Edits to a minibinder against SH3 domain-binding glutamic acid-rich-like protein

Target, SH3 domain-binding glutamic acid-rich-like protein: MVIKVFIASSSGSTAIKKQQQDIMGFLTVNKIDFEECDIVTSEDNRKWMREHVPEDFRPTTGVPLPPQIFNEEHYCGNYEAFFDAREEHAVYAFLGLTAPPGSKEAEALTRREQQ

Starting binder: NSHYEDKMIKKTVLTLLNEVKELLKEKDFDAELAKSLNKMVVRIFEKYGIDFSEELVQMRFEVMDQVDERQ

All structures and binding effects described here, however plausible, were computed and not measured.

Mutant 1. The predicted affinity of F52Y/F61V came out far behind that of the running best, the starting binder. Binder F52, in a loop, had rested on target G12 with a backbone-to-backbone hydrogen bond, while F61, in helix 3, had lain against target I39, V40, L65 and P66. The mutant could not be placed reliably. Valine was probably too short for that hydrophobic patch, though the added hydroxyl at position 52 may also have mattered.

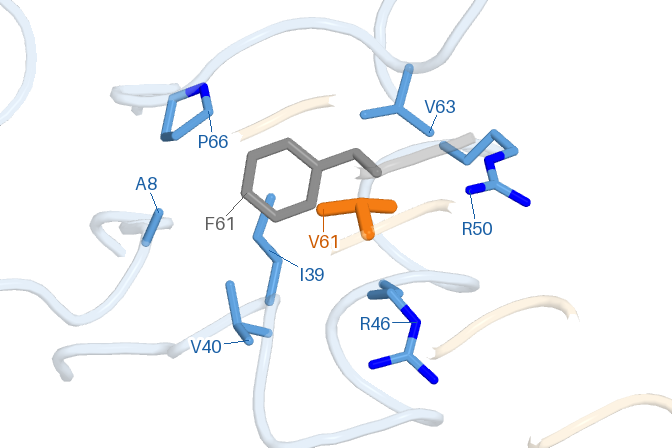
F61V near target I39, V40 and P66, with the old side chain gray, the new one orange and target residues blue. These views use one predicted model apiece and draw its polar contacts as dashes; only those that persist from model to model count as bonds in the text.

Mutant 2. Predicted affinity after D65S/D68N stood far below that of the running best. These helix 3 aspartates had formed salt bridges, D65 with target R50 and D68 with target R46. No dependable binding mode emerged, perhaps because no acid remained at either position to face the arginines.

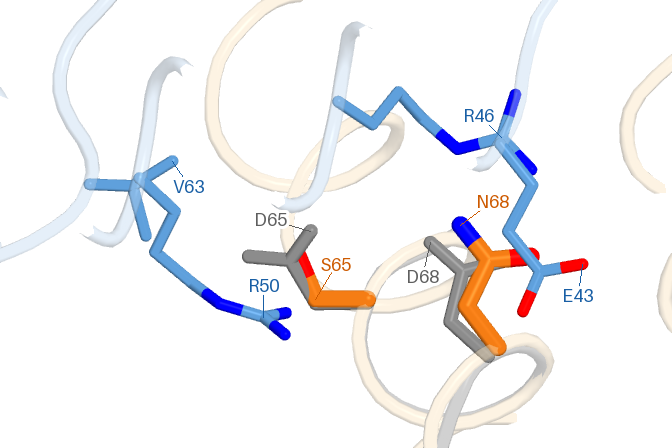
D65S and D68N, laid onto the earlier design's pose, near target E43, R46 and R50.

Mutant 3. Taken as a whole, D51N/D68R was expected to bind far less tightly than the running best. Binder loop residue D51 had hydrogen-bonded to target T14, including its backbone, and asparagine is a weaker acceptor. Arginine at 68 removed an acid from beside target E43 but presumably repelled target R46. The model gave no reliable complex.

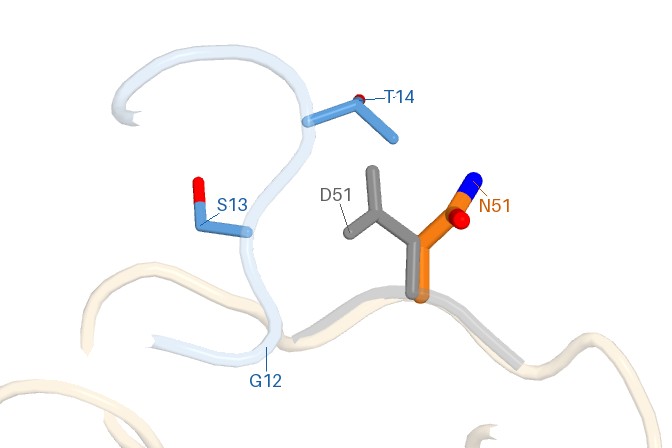
D51N, laid onto the earlier design's pose, near target G12, S13 and T14.

Mutant 4. With M64Q/D68K in place, the target was predicted to be engaged far worse than by the running best. Binder M64, in helix 3, had leaned on target R46, the salt-bridge partner of D68. The mutant's placement was uncertain. A more polar side chain at 64 and a positive charge at 68 could both have suited that arginine poorly.

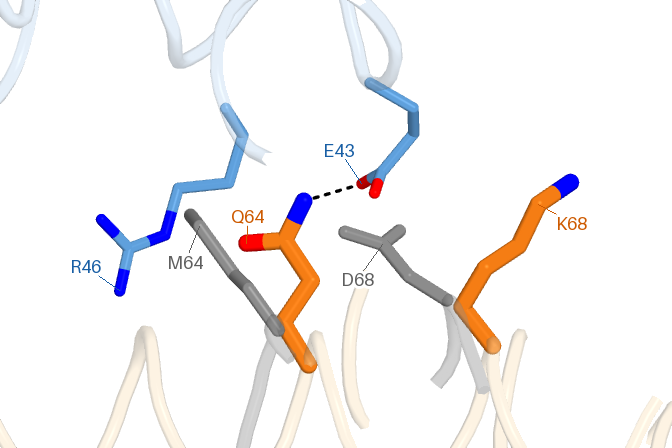
M64Q and D68K near target E43 and R46.

Mutant 5. For D65E/D68E, predicted binding moved downward from the running best. Both edits kept the charge that had paired with target R50 and R46, yet no trustworthy pose resulted. The drop was milder than in mutant 2, suggesting that charge helped but side-chain length also counted.

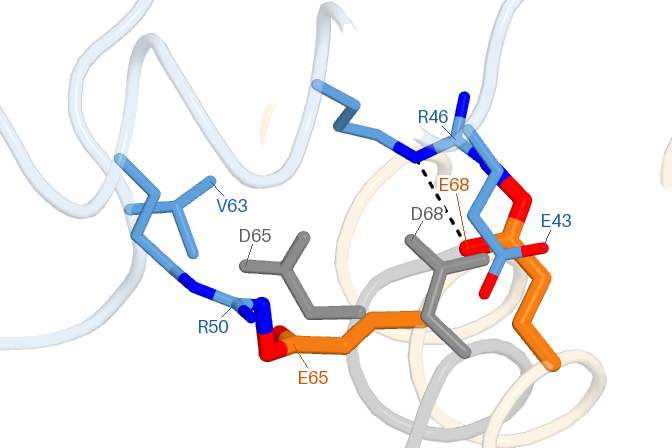
D65E and D68E near target E43, R46 and R50.

Mutant 6. The predicted affinity of R43E/E62K came out ahead of the running best. Binder position 43, in helix 2, had no persistent target contact before or after. In helix 3, E62 had only grazed target T61 and V63, whereas K62 settled against V63, plausibly through its aliphatic stem. Helix 2 also gained contacts, binder V42 with target V40 and binder F45 with target S10 and S11. Neither edit could be credited alone, and both were carried forward.

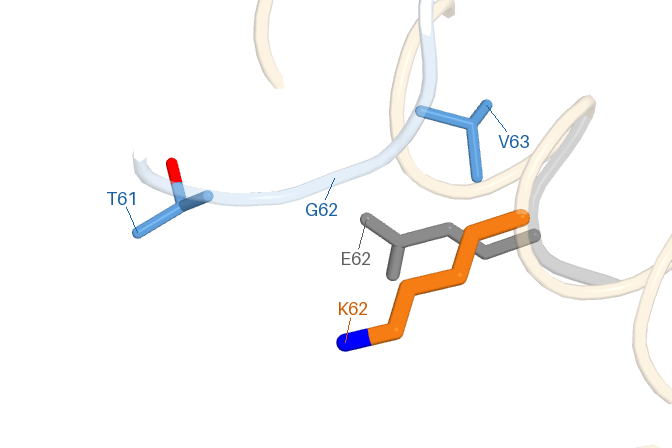
E62K near target T61, G62 and V63.

Mutant 7. Predicted affinity after Q58M/F61V stood far below that of the running best, now mutant 6. Binder Q58, in helix 3, had touched target G62 and L65 and hydrogen-bonded to the backbone of V63, a bond methionine cannot replace. Valine again removed the F61 ring, here from target A8, I39, L65 and P66. No credible complex was found.

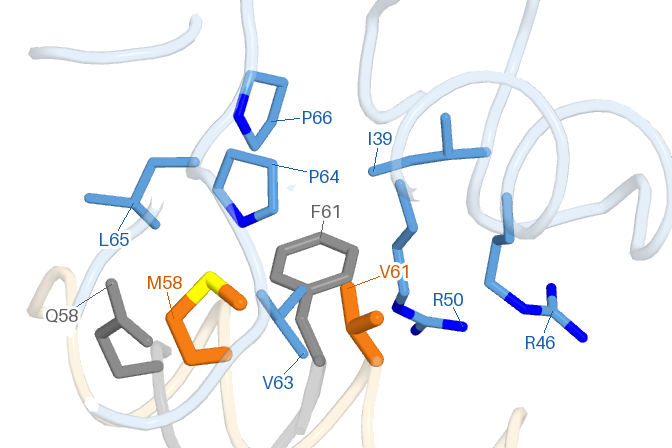
Q58M and F61V near target I39, V63, L65 and P66.

Mutant 8. As a whole, F52L/F61V was expected to bind far less tightly than the running best, and its position on the target was unresolved. Leucine could in principle keep the backbone bond to target G12, but lacked the flat face of F52. F61V was common to this loss and those of mutants 1 and 7, making it a likely cause, though it was never tested alone.

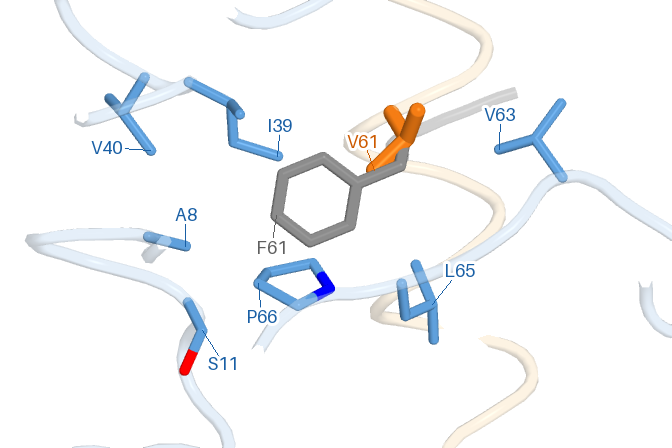
F61V near target A8, I39, L65 and P66.

Mutant 9. With F45L/D51A in place, modelled engagement of the target was far worse than with the running best. Binder F45 had covered target S10, S11 and G12, and D51 had touched target S13 and hydrogen-bonded to T14. The mutant found no well-defined pose. Leucine probably covered the loop less well, and alanine had no side-chain acceptor.

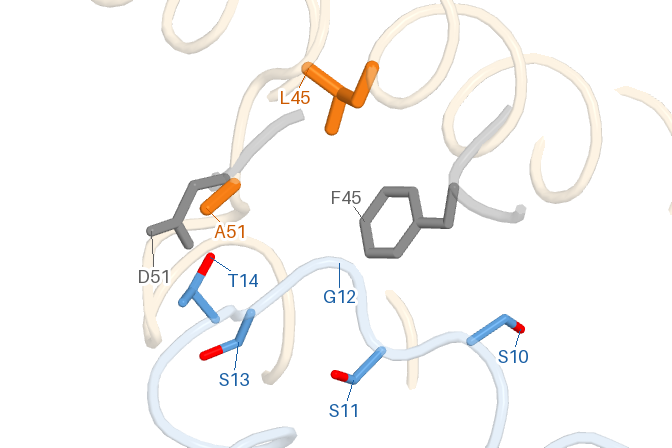
F45L and D51A near target S10, S11, G12, S13 and T14.

Mutant 10. For E46Y/Q71D, the predicted direction of binding was downward from the running best. Tyrosine at binder position 46, in helix 2, lay against target S10 as the glutamate had. The C-terminal Q71 had made no lasting contact, but D71 sat near target E43, so repulsion between the acids may explain the decline.

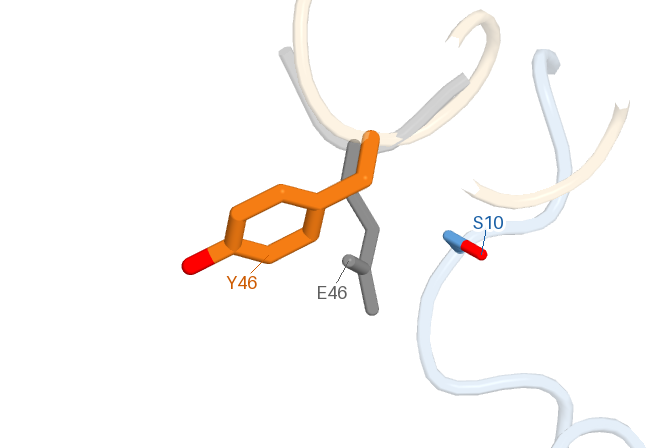
E46Y near target S10.

Mutant 11. The predicted affinity of F52I/E69M came out far behind the running best. Binder E69, in helix 3, had formed a salt bridge with target R50, which methionine could not do. The branched isoleucine may also have fitted against target G12 less well than a ring. No reliable pose was available to distinguish these explanations.

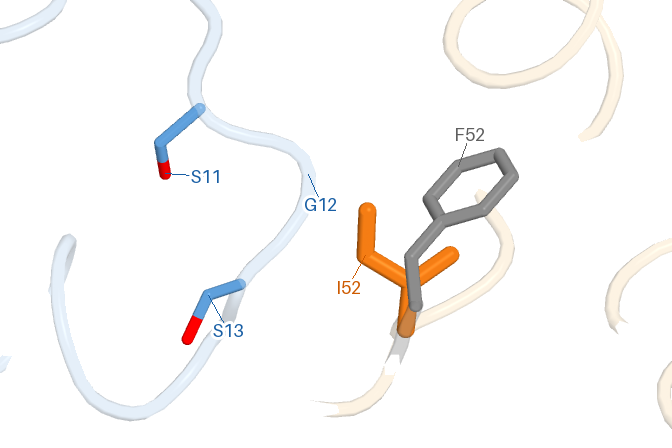
F52I near target S11, G12 and S13.

Mutant 12. Predicted affinity after F61Y/D65E stood far below that of the running best. Binder Y61 still met target A8, I39, L65 and P66, and E65 kept the salt bridge to target R50. Elsewhere, binder F45 lost target S10, and binder E69 no longer rested against R50. These small shifts did not readily explain so large a drop, though burying a hydroxyl in a hydrophobic patch could have been costly.

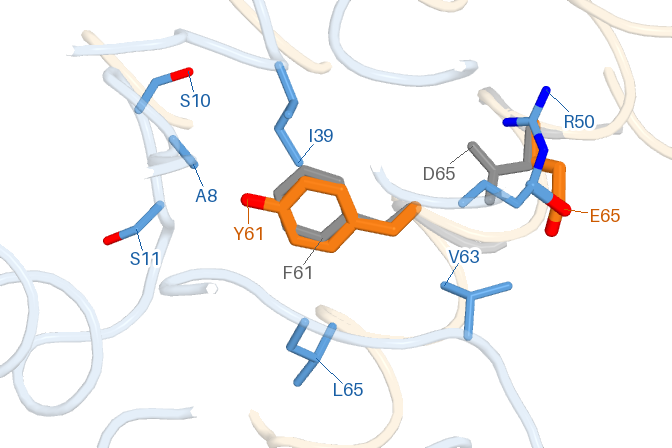
F61Y and D65E near target A8, I39, R50 and L65.

Mutant 13. Taken together, V57A/D65N was expected to bind far less tightly than the running best. Binder V57, in helix 3, had only brushed target S11 to S13, I16 and L65, while D65 had paired with target R50. The mutant could not be positioned with confidence, and the old contacts did not show which edit mattered more.

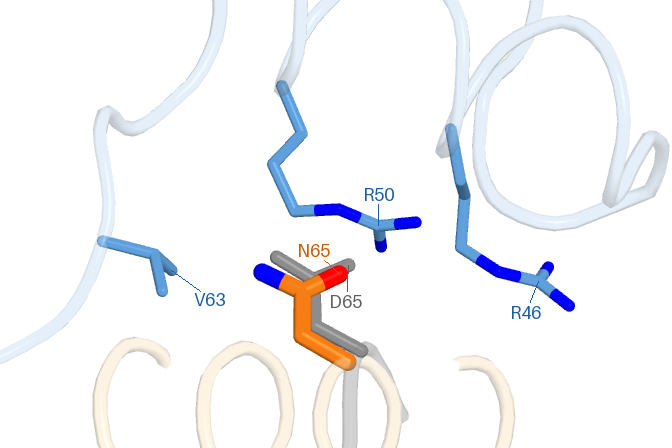
D65N, laid onto the earlier design's pose, near target R46, R50 and V63.

Mutant 14. With H3P/R60F in place, the target was predicted to be engaged far better than by the running best. Binder position 3, in helix 1, made no sustained target contact in either form. In helix 3, R60 had hydrogen-bonded to the backbone of target S10, which F60 only skimmed. Binder E46 gained a hydrogen bond to S10, and binder V57 and F61 gained contacts with target S13 and S11 respectively, while binder Q58 lost target G62. Removing the long, charged arginine may have let its neighbours settle onto the serine-rich loop, but its effect was not isolated. Both edits were carried forward.

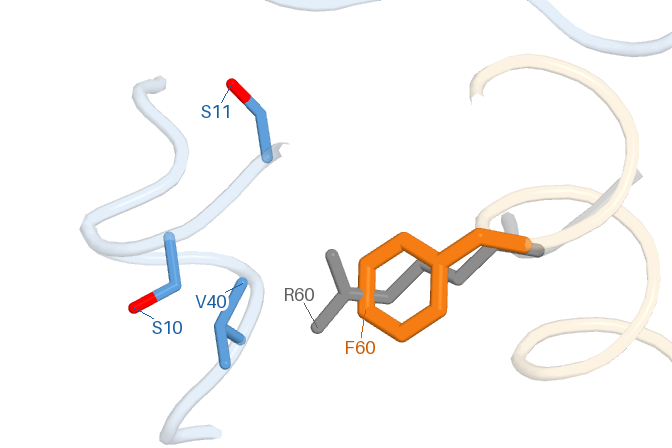
R60F near target S10, S11 and V40.

Mutant 15. For K62D/D65A, predicted binding moved upward from the running best, now mutant 14. Binder K62 had rested on target V63, whereas D62 hydrogen-bonded to its backbone. Binder A65 gave up the salt bridge to target R50 and a contact with V63, but still lay against R50. That bridge was therefore dispensable here, perhaps because binder D68 and E69 also paired with R50. Both edits were carried forward.

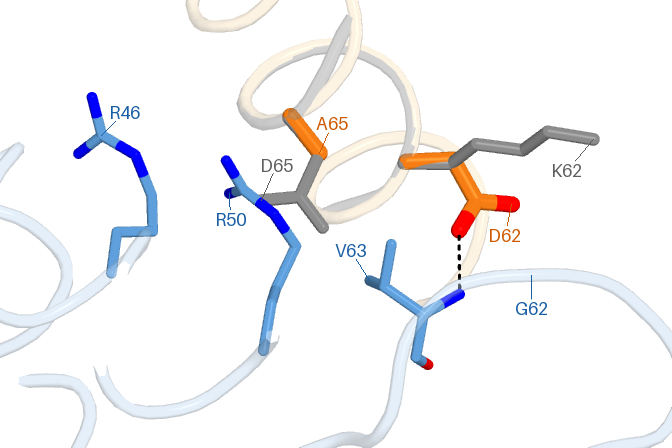
K62D and D65A near target R46, R50, G62 and V63.

Mutant 16. The predicted affinity of Q58V/D62E came out far behind the running best, now mutant 15. Binder Q58 and D62 both lost their hydrogen bonds to the backbone of target V63. V58 scarcely reached target L65, and E62, perhaps too long, only grazed target T61 to V63. Binder V57 gained L65, but binder V42 lost target V40 and binder F45 lost target S10 and S11.

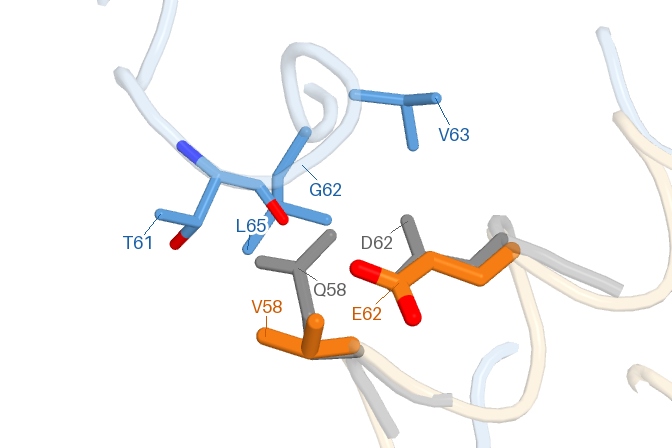
Q58V and D62E near target T61, G62, V63 and L65.

Mutant 17. Predicted affinity after E46S/A65S stood far below that of the running best. Binder S65 touched target R50 as alanine had, but S46 no longer reached target S10, forfeiting the hydrogen bond. Binder F52 gained target S13 and binder V57 gained target I16 and L65, while V42 and F45 lost the same contacts as in mutant 16. A loosened helix 2 was a plausible cause.

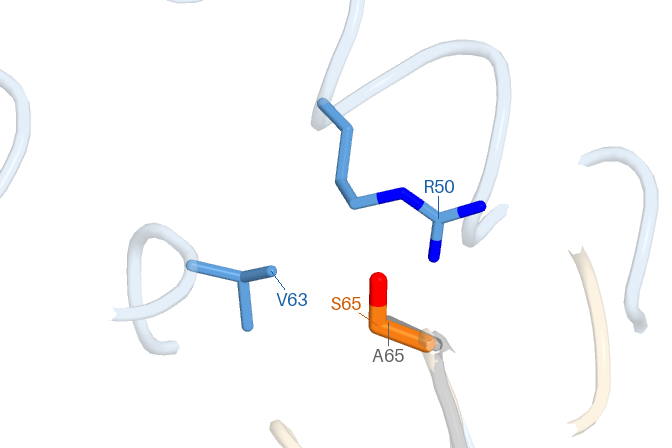
A65S near target R50 and V63.

The best design overall was mutant 15, which carried H3P/R43E/R60F/E62D/D65A relative to the start and was predicted to bind far better, with a confidently modelled interface.

Final binder: NSPYEDKMIKKTVLTLLNEVKELLKEKDFDAELAKSLNKMVVEIFEKYGIDFSEELVQMFFDVMAQVDERQ

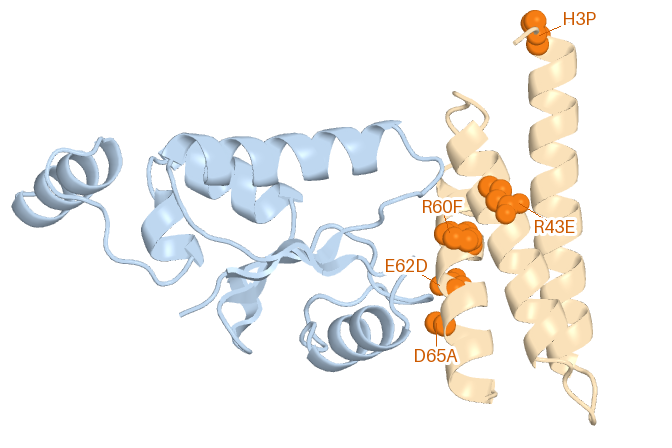
The final complex, with the target pale blue, the binder pale orange and side chains that differ from the start as orange spheres.

Because edits always came in pairs, preferences at single positions were inferences. The predictions favored phenylalanine at binder position 61, on the patch formed by target A8, I39, L65 and P66, with V42 against target V40. Along target S10 to T14, they favored flat rings at binder F45 and F52, valine at 57, and hydrogen-bond acceptors at E46 and D51. Phenylalanine at 60 accompanied the largest gain, though it made little contact. The backbone of target V63 was best served by binder Q58 and a short acid at 62.

Against target R46 and R50, the predictions favored acids at binder D68 and E69, with methionine at 64 and alanine at 65, and a neutral Q71 hydrogen-bonded to target E43. The changes to avoid, on these predictions, were valine or tyrosine at 61, loss of the rings at 45 and 52, a positive charge at 68, an acid at 71, and lengthening the interface aspartates to glutamate.